The target is L-dopachrome isomerase from Unionidae: MTLTHVTVVLRTNVPPESIQKEFLSKMTTFISNLFGAETGNVVVELHTNIQMMRAGSTSPMINMNVHHNSDKVGTAKVELAGSIAQFLSREISMPFDRTQVLFFDTRKCS

The starting nanobody, numbered sequentially along its chain: QVQLAETGGGLVQPGGARTLSCAASESVESMINLGWYRQAPGKPRELVAEIYKRGVTFYGDSLKGRFTISRDNAANTVNLQMNNLAPEDTALYYCNAVTYKGGRFYLYWGQGTQVTVSS

The two are predicted to dock like this:
């Protein structure tokens, strides 16, 4: 049985001062629970102060790429993306409608 | 468009228990996420509990073990069982829901129900 691994890469235009210092550990726990992955198999990479524009606006926004080997994603992309957007809205005040989440199955990158 | 109505708040003695209920105007089974949040005066709103469509749950850091979220599809409610309540649990408790319609996510909140734990 293959263990679940998840690497999430977040890119945002907000400054690092807008993000609580516990964010990486909270995101790790959240992703671990969401995918059923051990925390040791979760990587969280956060990039702040990125120059970004969406729909002609530089208002706060975030793009998140989820690299995974999980069977849970194929039928649950919308549910997972919605849960992640709610987490980001709650934890870093990210506007719910300016959050993009993309899923990449690492088993299909050979 | 989705209406959420919280019930079950009120005055509770320390150590007591209480169940909050949130009724929805649309099927709770179809919601992406359902959750309970709380806000005490002068504090930011914080997660109490959240239930994902497939049944996975998340709890606030200090609340796990005392509080339980559940979804009742037949009654069309999401419920929060609170045990061993303490004065620090005094807050306005909000239900929320996330839906996905027409390619967009929508976030809805209830008006809240007050829980007061007094000595």
């Amino acid at each position: 049985m293959t263990l679940t691994h998840v690497t999430v890469v977040l890119r945002t235009n907000v400054p690092p001062e807008s993000i609580q210092k516990e964010f990486l550990s909270k995101m790790t726990t959240f992703i671990s629970n969401l995918f059923g992955a051990e925390t040791g198999n979760v990587v969280v990479e956060l990039h702040t102060n990125i120059q970004m524009m969406r729909a002609g606006s530089t208002s706060p926004m975030i793009n998140m790429n989820v690299h995974h080997n999980s069977d849970k994603v194929g039928t649950a992309k919308v549910e997972l993306a919605g849960s992640i957007a709610q987490f980001l809205s709650r934890e870093i005040s990210m506007p719910f409608d300016r959050t993009q989440v993309l899923f990449f199955d690492t088993r299909k990158c050979s | 468009q989705v209406q959420l109505a919280e019930t079950g708040g009120g005055l509770v003695q320390p150590g007591g228990a209480r169940t909050l209920s949130c009724a929805a105007s649309e099927s709770v089974e179809s919601m992406i996420n359902l959750g309970w949040y709380r806000q005490a005066p002068g504090k930011p709103r914080e997660l109490v509990a959240e239930i994902y469509k497939r049944g996975v749950t998340f709890y606030g850091d200090s609340l796990k073990g005392r509080f339980t979220i559940s979804r009742d599809n037949a009654a069309n409610t999401v419920n929060l069982q609170m045990n061993n309540l303490a004065p620090e649990d005094t807050a306005l408790y909000y239900c929320n829901a996330v839906t996905y319609k027409g390619g967009r996510f929508y976030l809805y909140w209830g008006q809240g129900t007050q829980v007061t734990v007094s000595s």

All structures and effects on binding described here came from computer predictions, not laboratory measurements.

## Design 1: positions 53 and 105

Introduced into the starting nanobody, K53→N/F105→M was a predicted setback for binding. It removed a positive charge from CDR2 and an aromatic ring from CDR3. Neither version had a reliable pose, so no contacts could explain the result.

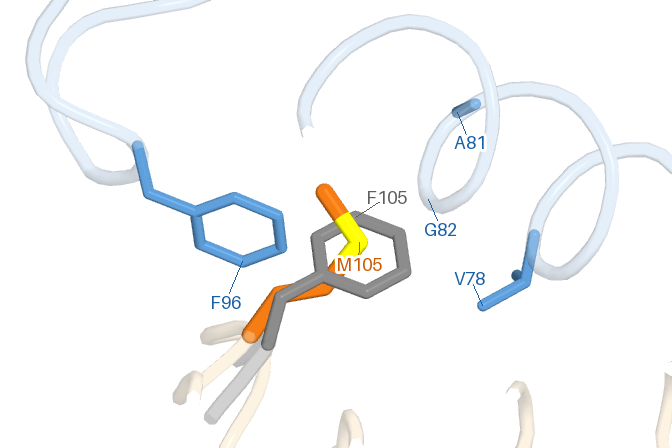
F105→M near target V78, A81, G82 and F96, with the old side chain gray, the new one orange and target residues blue. The close-ups each come from a single predicted structure, whose polar contacts are dashed; a bond that most other predictions lack is treated as absent in the text.

## Design 2: position 53

Versus the parent sequence, K53→V was predicted to bind about equally well. A small hydrophobic side chain in place of the CDR2 lysine left the pose unresolved, and the mutation was not kept.

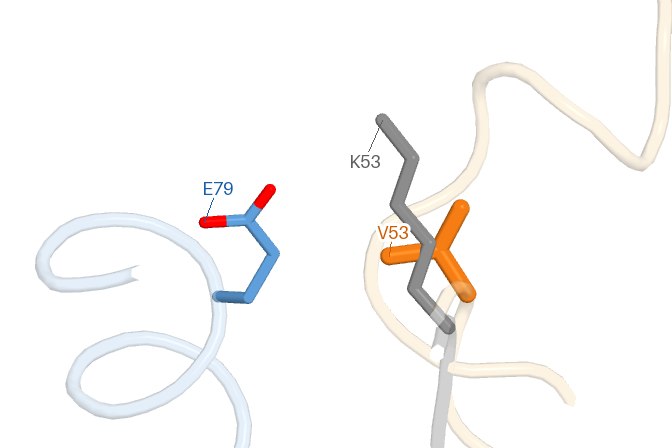
K53→V beside target E79.

## Design 3: positions 33, 50 and 96

For N33→D/E50→D/N96→Q, computed binding was lower. These conservative mutations added a negative charge to CDR1, shortened an acidic side chain in CDR2 and lengthened an amide in CDR3. Without a dependable pose, the cause was unclear.

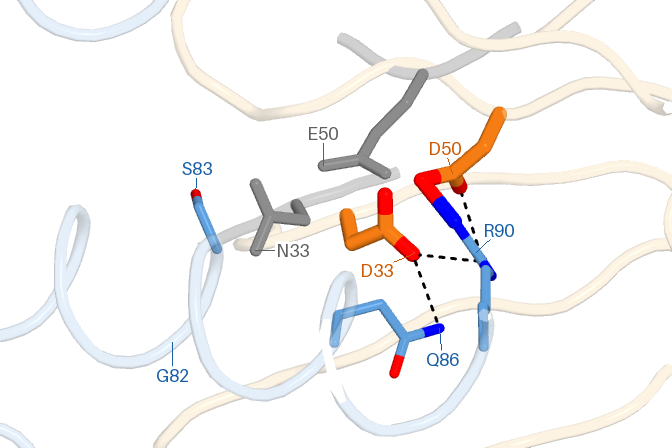
N33→D and E50→D near target G82, S83, Q86 and R90.

## Design 4: positions 52 and 54

Per the model, Y52→R/R54→H probably did little to affinity. In effect, it moved an arginine along CDR2. The nanobody's placement stayed uncertain, and the parent sequence was retained.

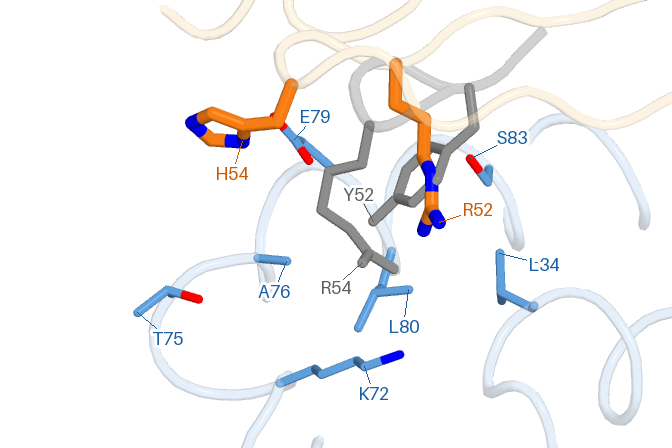
Y52→R and R54→H with target residues including L34, K72, E79 and S83.

## Design 5: positions 50, 100 and 105

The combination E50→D/Y100→H/F105→I set predicted binding back. It shortened the CDR2 glutamate and replaced two large CDR3 aromatics with smaller residues, but again gave no trustworthy contacts to interpret.

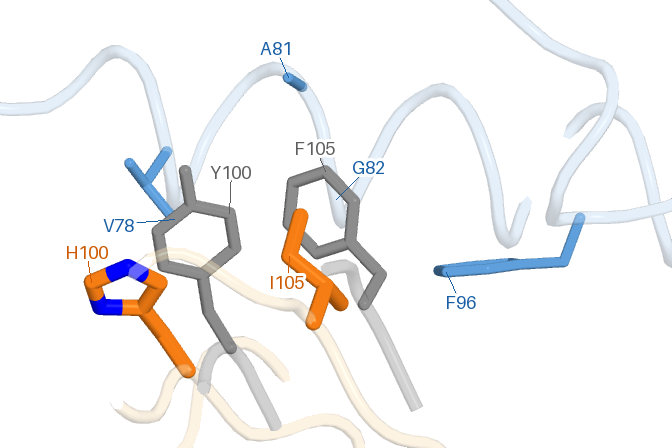
F105→I and Y100→H near target V78, A81, G82 and F96.

## Design 6: positions 54, 98 and 105

Compared with the parent sequence, R54→Y/V98→I/F105→T was expected to bind worse. CDR2 gained a ring, while CDR3 gained a methylene group and lost a ring. The pose was still unsettled, although every design lacking F105 had so far fared worse.

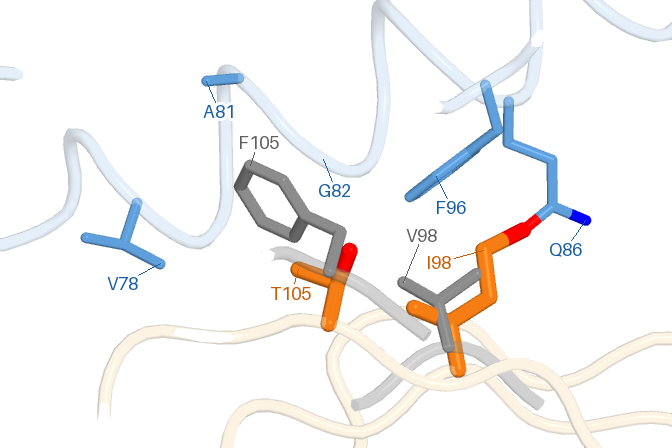
F105→T and V98→I near target V78, G82, Q86 and F96.

## Design 7: positions 54 and 107

With R54→H/L107→D, modelled binding fell. R54→H had been part of a neutral pair in design 4, which cast suspicion on the new negative charge in CDR3, but there was no reliable pose to support that inference.

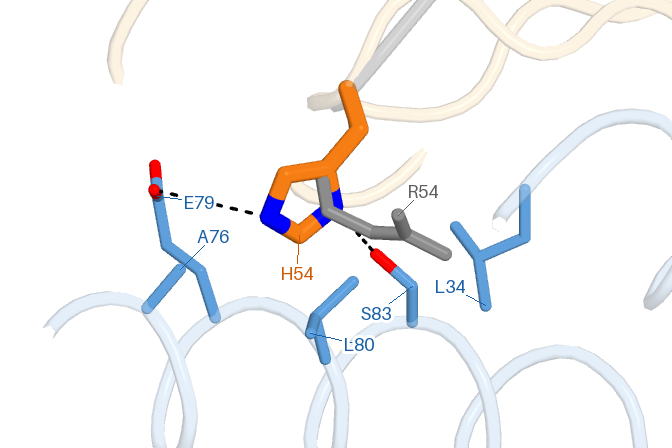
R54→H near target L34, A76, E79 and L80, with the old binder laid onto the new pose.

## Design 8: positions 33 and 100

According to the model, N33→Q/Y100→V probably lowered affinity. It lengthened the CDR1 amide and removed a CDR3 ring. No convincing pose emerged to explain this, and the starting nanobody remained the parent sequence.

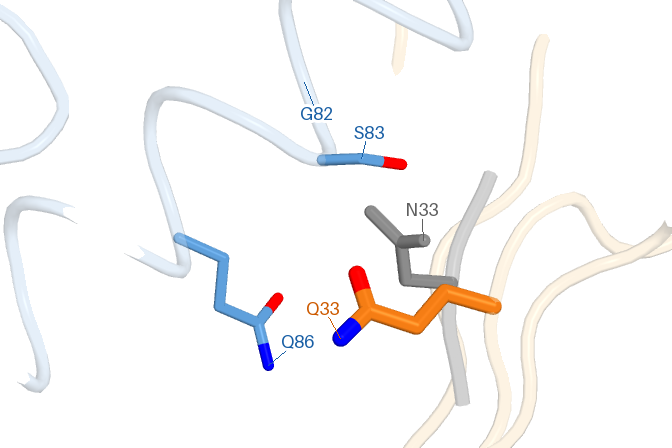
N33→Q near target G82, S83 and Q86.

## Design 9: positions 53 and 54

Introduced together, K53→I/R54→F brought a large improvement in predicted binding and became the parent sequence. A credible pose appeared, with binder I53 against target E79 and binder F54 against target K72 and A76.

Long charged side chains such as glutamate and lysine have hydrocarbon stems on which nonpolar groups can rest. Removing the binder's arginine may also have relieved repulsion from target K72. Design 2 suggested that losing the lysine was insufficient, but neither of these mutations was tested alone.

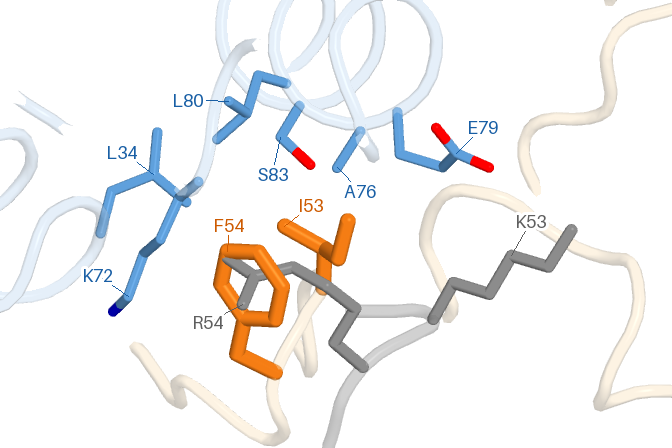
K53→I and R54→F with target residues including K72, A76, E79 and L80.

## Design 10: positions 52, 58 and 107

Against the new parent sequence, Y52→G/F58→V/L107→M was predicted to bind far worse, and the pose became unreliable again. Binder Y52 had lain against target F30 and S83 and hydrogen-bonded to R90. Binder F58 had contacted target F30, F87 and R90, and binder L107 had touched target F96. Removing both rings around target F30 at once plausibly cost too much packing.

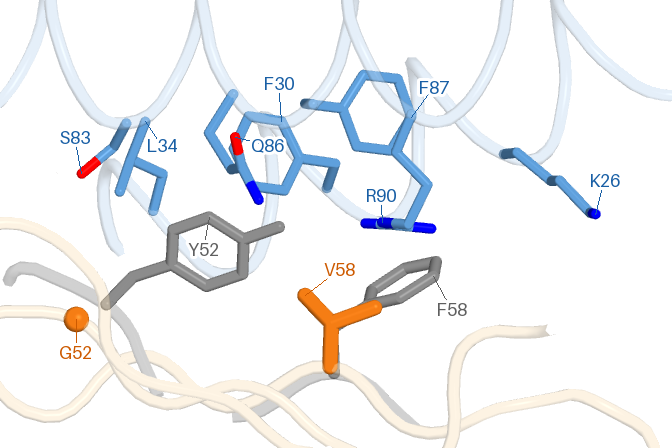
Y52→G and F58→V near target F30, S83, F87 and R90, with the variant laid onto the earlier design's pose.

## Design 11: positions 105 and 107

For F105→L/L107→Y, predicted binding was lower. Binder F105 had covered target V78, A81, G82 and F96, whereas leucine met Q86 and F96. The new Y107 gave up target F96 and only grazed Q86. Binder N33 also lost its hydrogen bonds to target S83 and the G82 backbone. New contacts from binder Y37 and I53 apparently did not compensate.

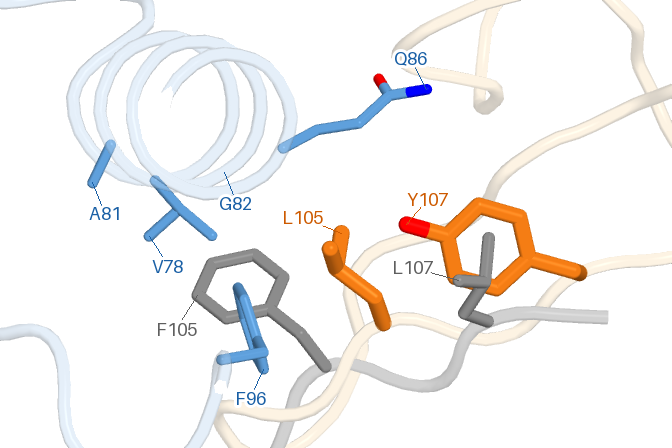
F105→L and L107→Y near target V78, G82, Q86 and F96.

## Design 12: position 52

Per the model, Y52→A probably boosted affinity greatly, and it was carried forward. The tyrosine's packing on target F30 and S83 and its hydrogen bond to R90 were gone, and alanine only brushed L34 and S83.

The gain may have come from neighbors settling differently. Binder I53 now reached target A76 and L80, and binder N33 traded its hydrogen bond to the target G82 backbone for one to Q86. However, binder E50 lost its bond to Q86 and binder F58 left R90, so the contacts explained the size of the gain only partly.

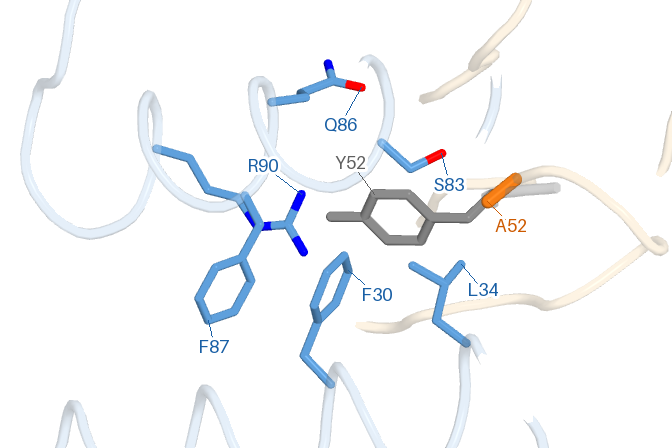
Y52→A near target F30, L34, S83 and R90.

## Design 13: position 58

In this binder, F58→L was a setback for computed binding. Leucine touched target F30 and N33 just as phenylalanine had, and binder Y37 even gained a hydrogen bond to target R90. The contacts offered no clear explanation, though a flat ring may have fitted against target F30 better than a branched chain.

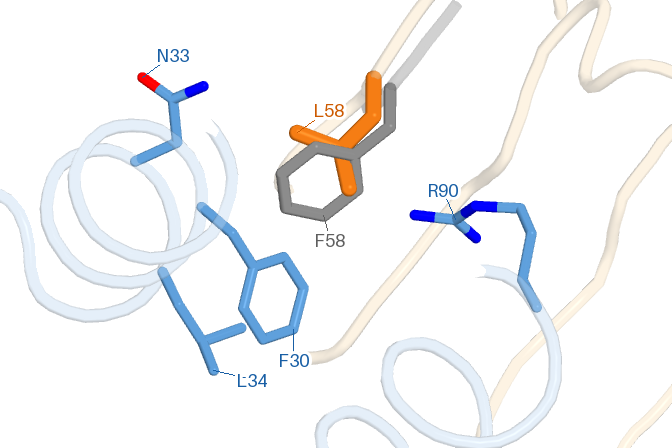
F58→L near target F30, N33, L34 and R90.

## Design 14: positions 53, 98 and 100

Relative to the parent sequence, I53→V/V98→H/Y100→D was expected to bind far worse. Binder V53 lost target A76 but gained L34 and a backbone hydrogen bond to S83. Binder H98 kept target F96 but lost Q86, and D100 replaced the tyrosine against target V78.

Binder N33 also lost its bond to target Q86, and binder F105 left V78. Placing polar and charged groups against the nonpolar V78 and F96 was a likely cost, since they would shed water without finding polar partners there.

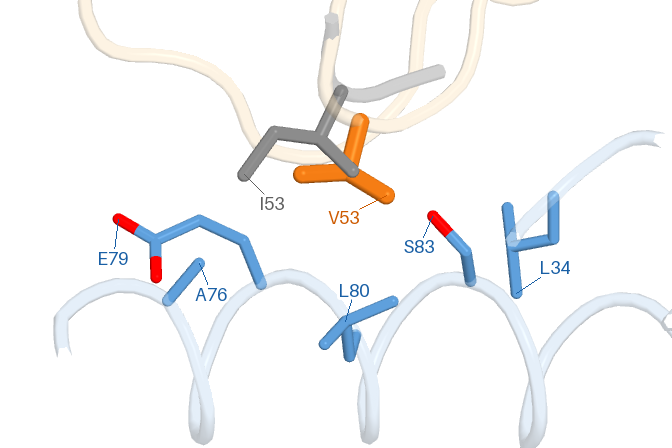
I53→V near target L34, A76, E79, L80 and S83.

## Design 15: position 58

For F58→W, modelled binding was much lower. The larger ring stayed on target F30 but exchanged target N33 for T29, and binder Y37 gained a hydrogen bond to target R90. Tryptophan seemed to suit this parent sequence poorly, although such modest contact changes did not account for so large a drop.

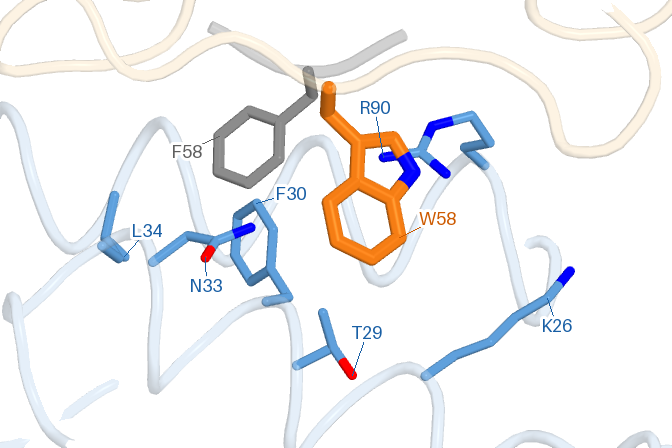
F58→W with target residues including K26, T29, F30 and N33.

## Design 16: positions 33, 98 and 105

The model indicated that N33→H/V98→I/F105→L probably lowered affinity sharply. Binder H33 kept a hydrogen bond to target Q86 but lost S83, and binder I98 kept target F96 but lost Q86. Binder L105 stayed on target F96 but left V78, A81 and G82 for A85 and T99, forming a backbone hydrogen bond with the latter. As in design 11, leucine failed to cover phenylalanine's patch, which may have contributed.

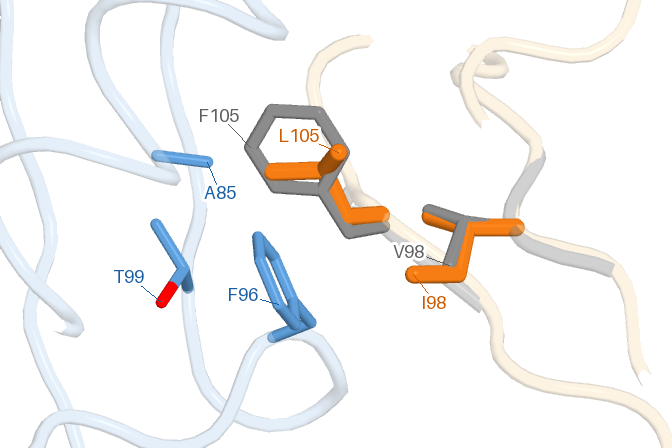
F105→L and V98→I near target A85, F96 and T99, with the old binder laid onto the new pose.

## Design 17: position 33

On its own, N33→V was a roughly neutral change for predicted binding and was not adopted. The binder's asparagine had hydrogen-bonded to target S83 and Q86, while valine merely rested against Q86. Those bonds apparently added little net benefit, perhaps because they only replaced bonds to water.

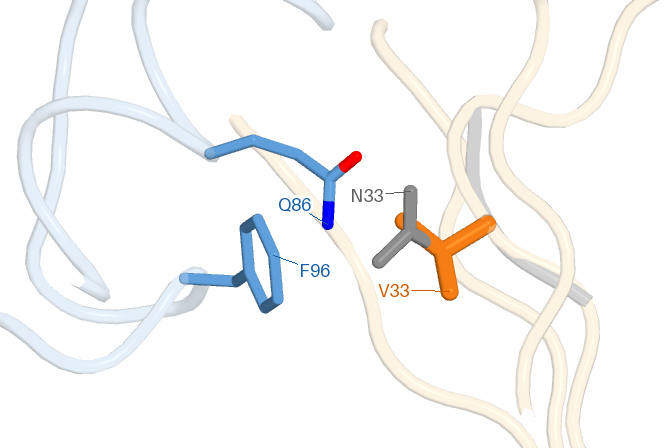
N33→V with target Q86 and F96, the old binder laid onto the new pose.

## Design 18: positions 52, 58 and 98

Versus the parent sequence, A52→Y/F58→W/V98→L was predicted to bind better, and it was kept. Where alanine had made scant contact, binder Y52 lay against target F30, S83 and F87 and hydrogen-bonded to R90. Binder W58 left target N33 and spread across K26, T29, F30 and F87. Binder L98 kept target F96 and exchanged Q86 for G82.

Binder Y37, E50 and the I53 backbone gained hydrogen bonds to target R90, Q86 and S83, respectively, while binder L107 left target F96. Tyrosine at 52 and tryptophan at 58 had each been much less favorable in earlier settings. They may have worked here as a pair around target F30 and F87, but L98 could equally have been responsible.

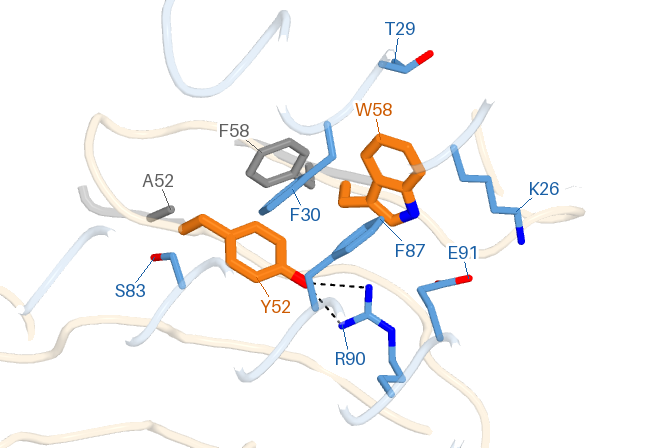
F58→W and A52→Y with target residues including K26, F30, F87 and R90.

## The final sequence and the target's preferences

Design 18 was the best overall, with a confidently modelled interface and far better predicted binding than the start. It carried K53→I/R54→F/F58→W/V98→L, with position 52 back to tyrosine.

Final sequence: QVQLAETGGGLVQPGGARTLSCAASESVESMINLGWYRQAPGKPRELVAEIYIFGVTWYGDSLKGRFTISRDNAANTVNLQMNNLAPEDTALYYCNALTYKGGRFYLYWGQGTQVTVSS

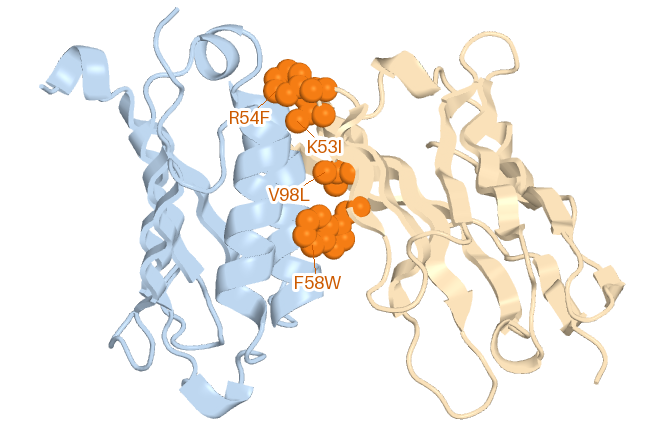
The final complex, with the target pale blue, the binder pale orange and side chains that differ from the start as orange spheres.

The predictions favored nonpolar coverage of a mostly helical surface. In CDR2, they favored hydrophobic I53 and F54 against target L34, K72, A76, E79 and L80, and aromatic Y52 and W58 around target F30 and F87. With alanine at 52, however, phenylalanine was the best residue tried at 58. In CDR3, they favored aliphatic L98 and aromatic Y100 and F105 over target V78, G82 and F96.

Polar contacts completed the interface. Binder Y37, E50 and Y52 engaged target R90, and binder D61 formed a salt bridge with target K26. Binder position 33, facing target S83 and Q86, accepted asparagine or valine.

The predictions argued against keeping the basic pair at 53 and 54, or shrinking 52 and 58 together. Every design that shortened E50 or replaced Y100, F105 or L107 also fared worse, although always alongside other mutations.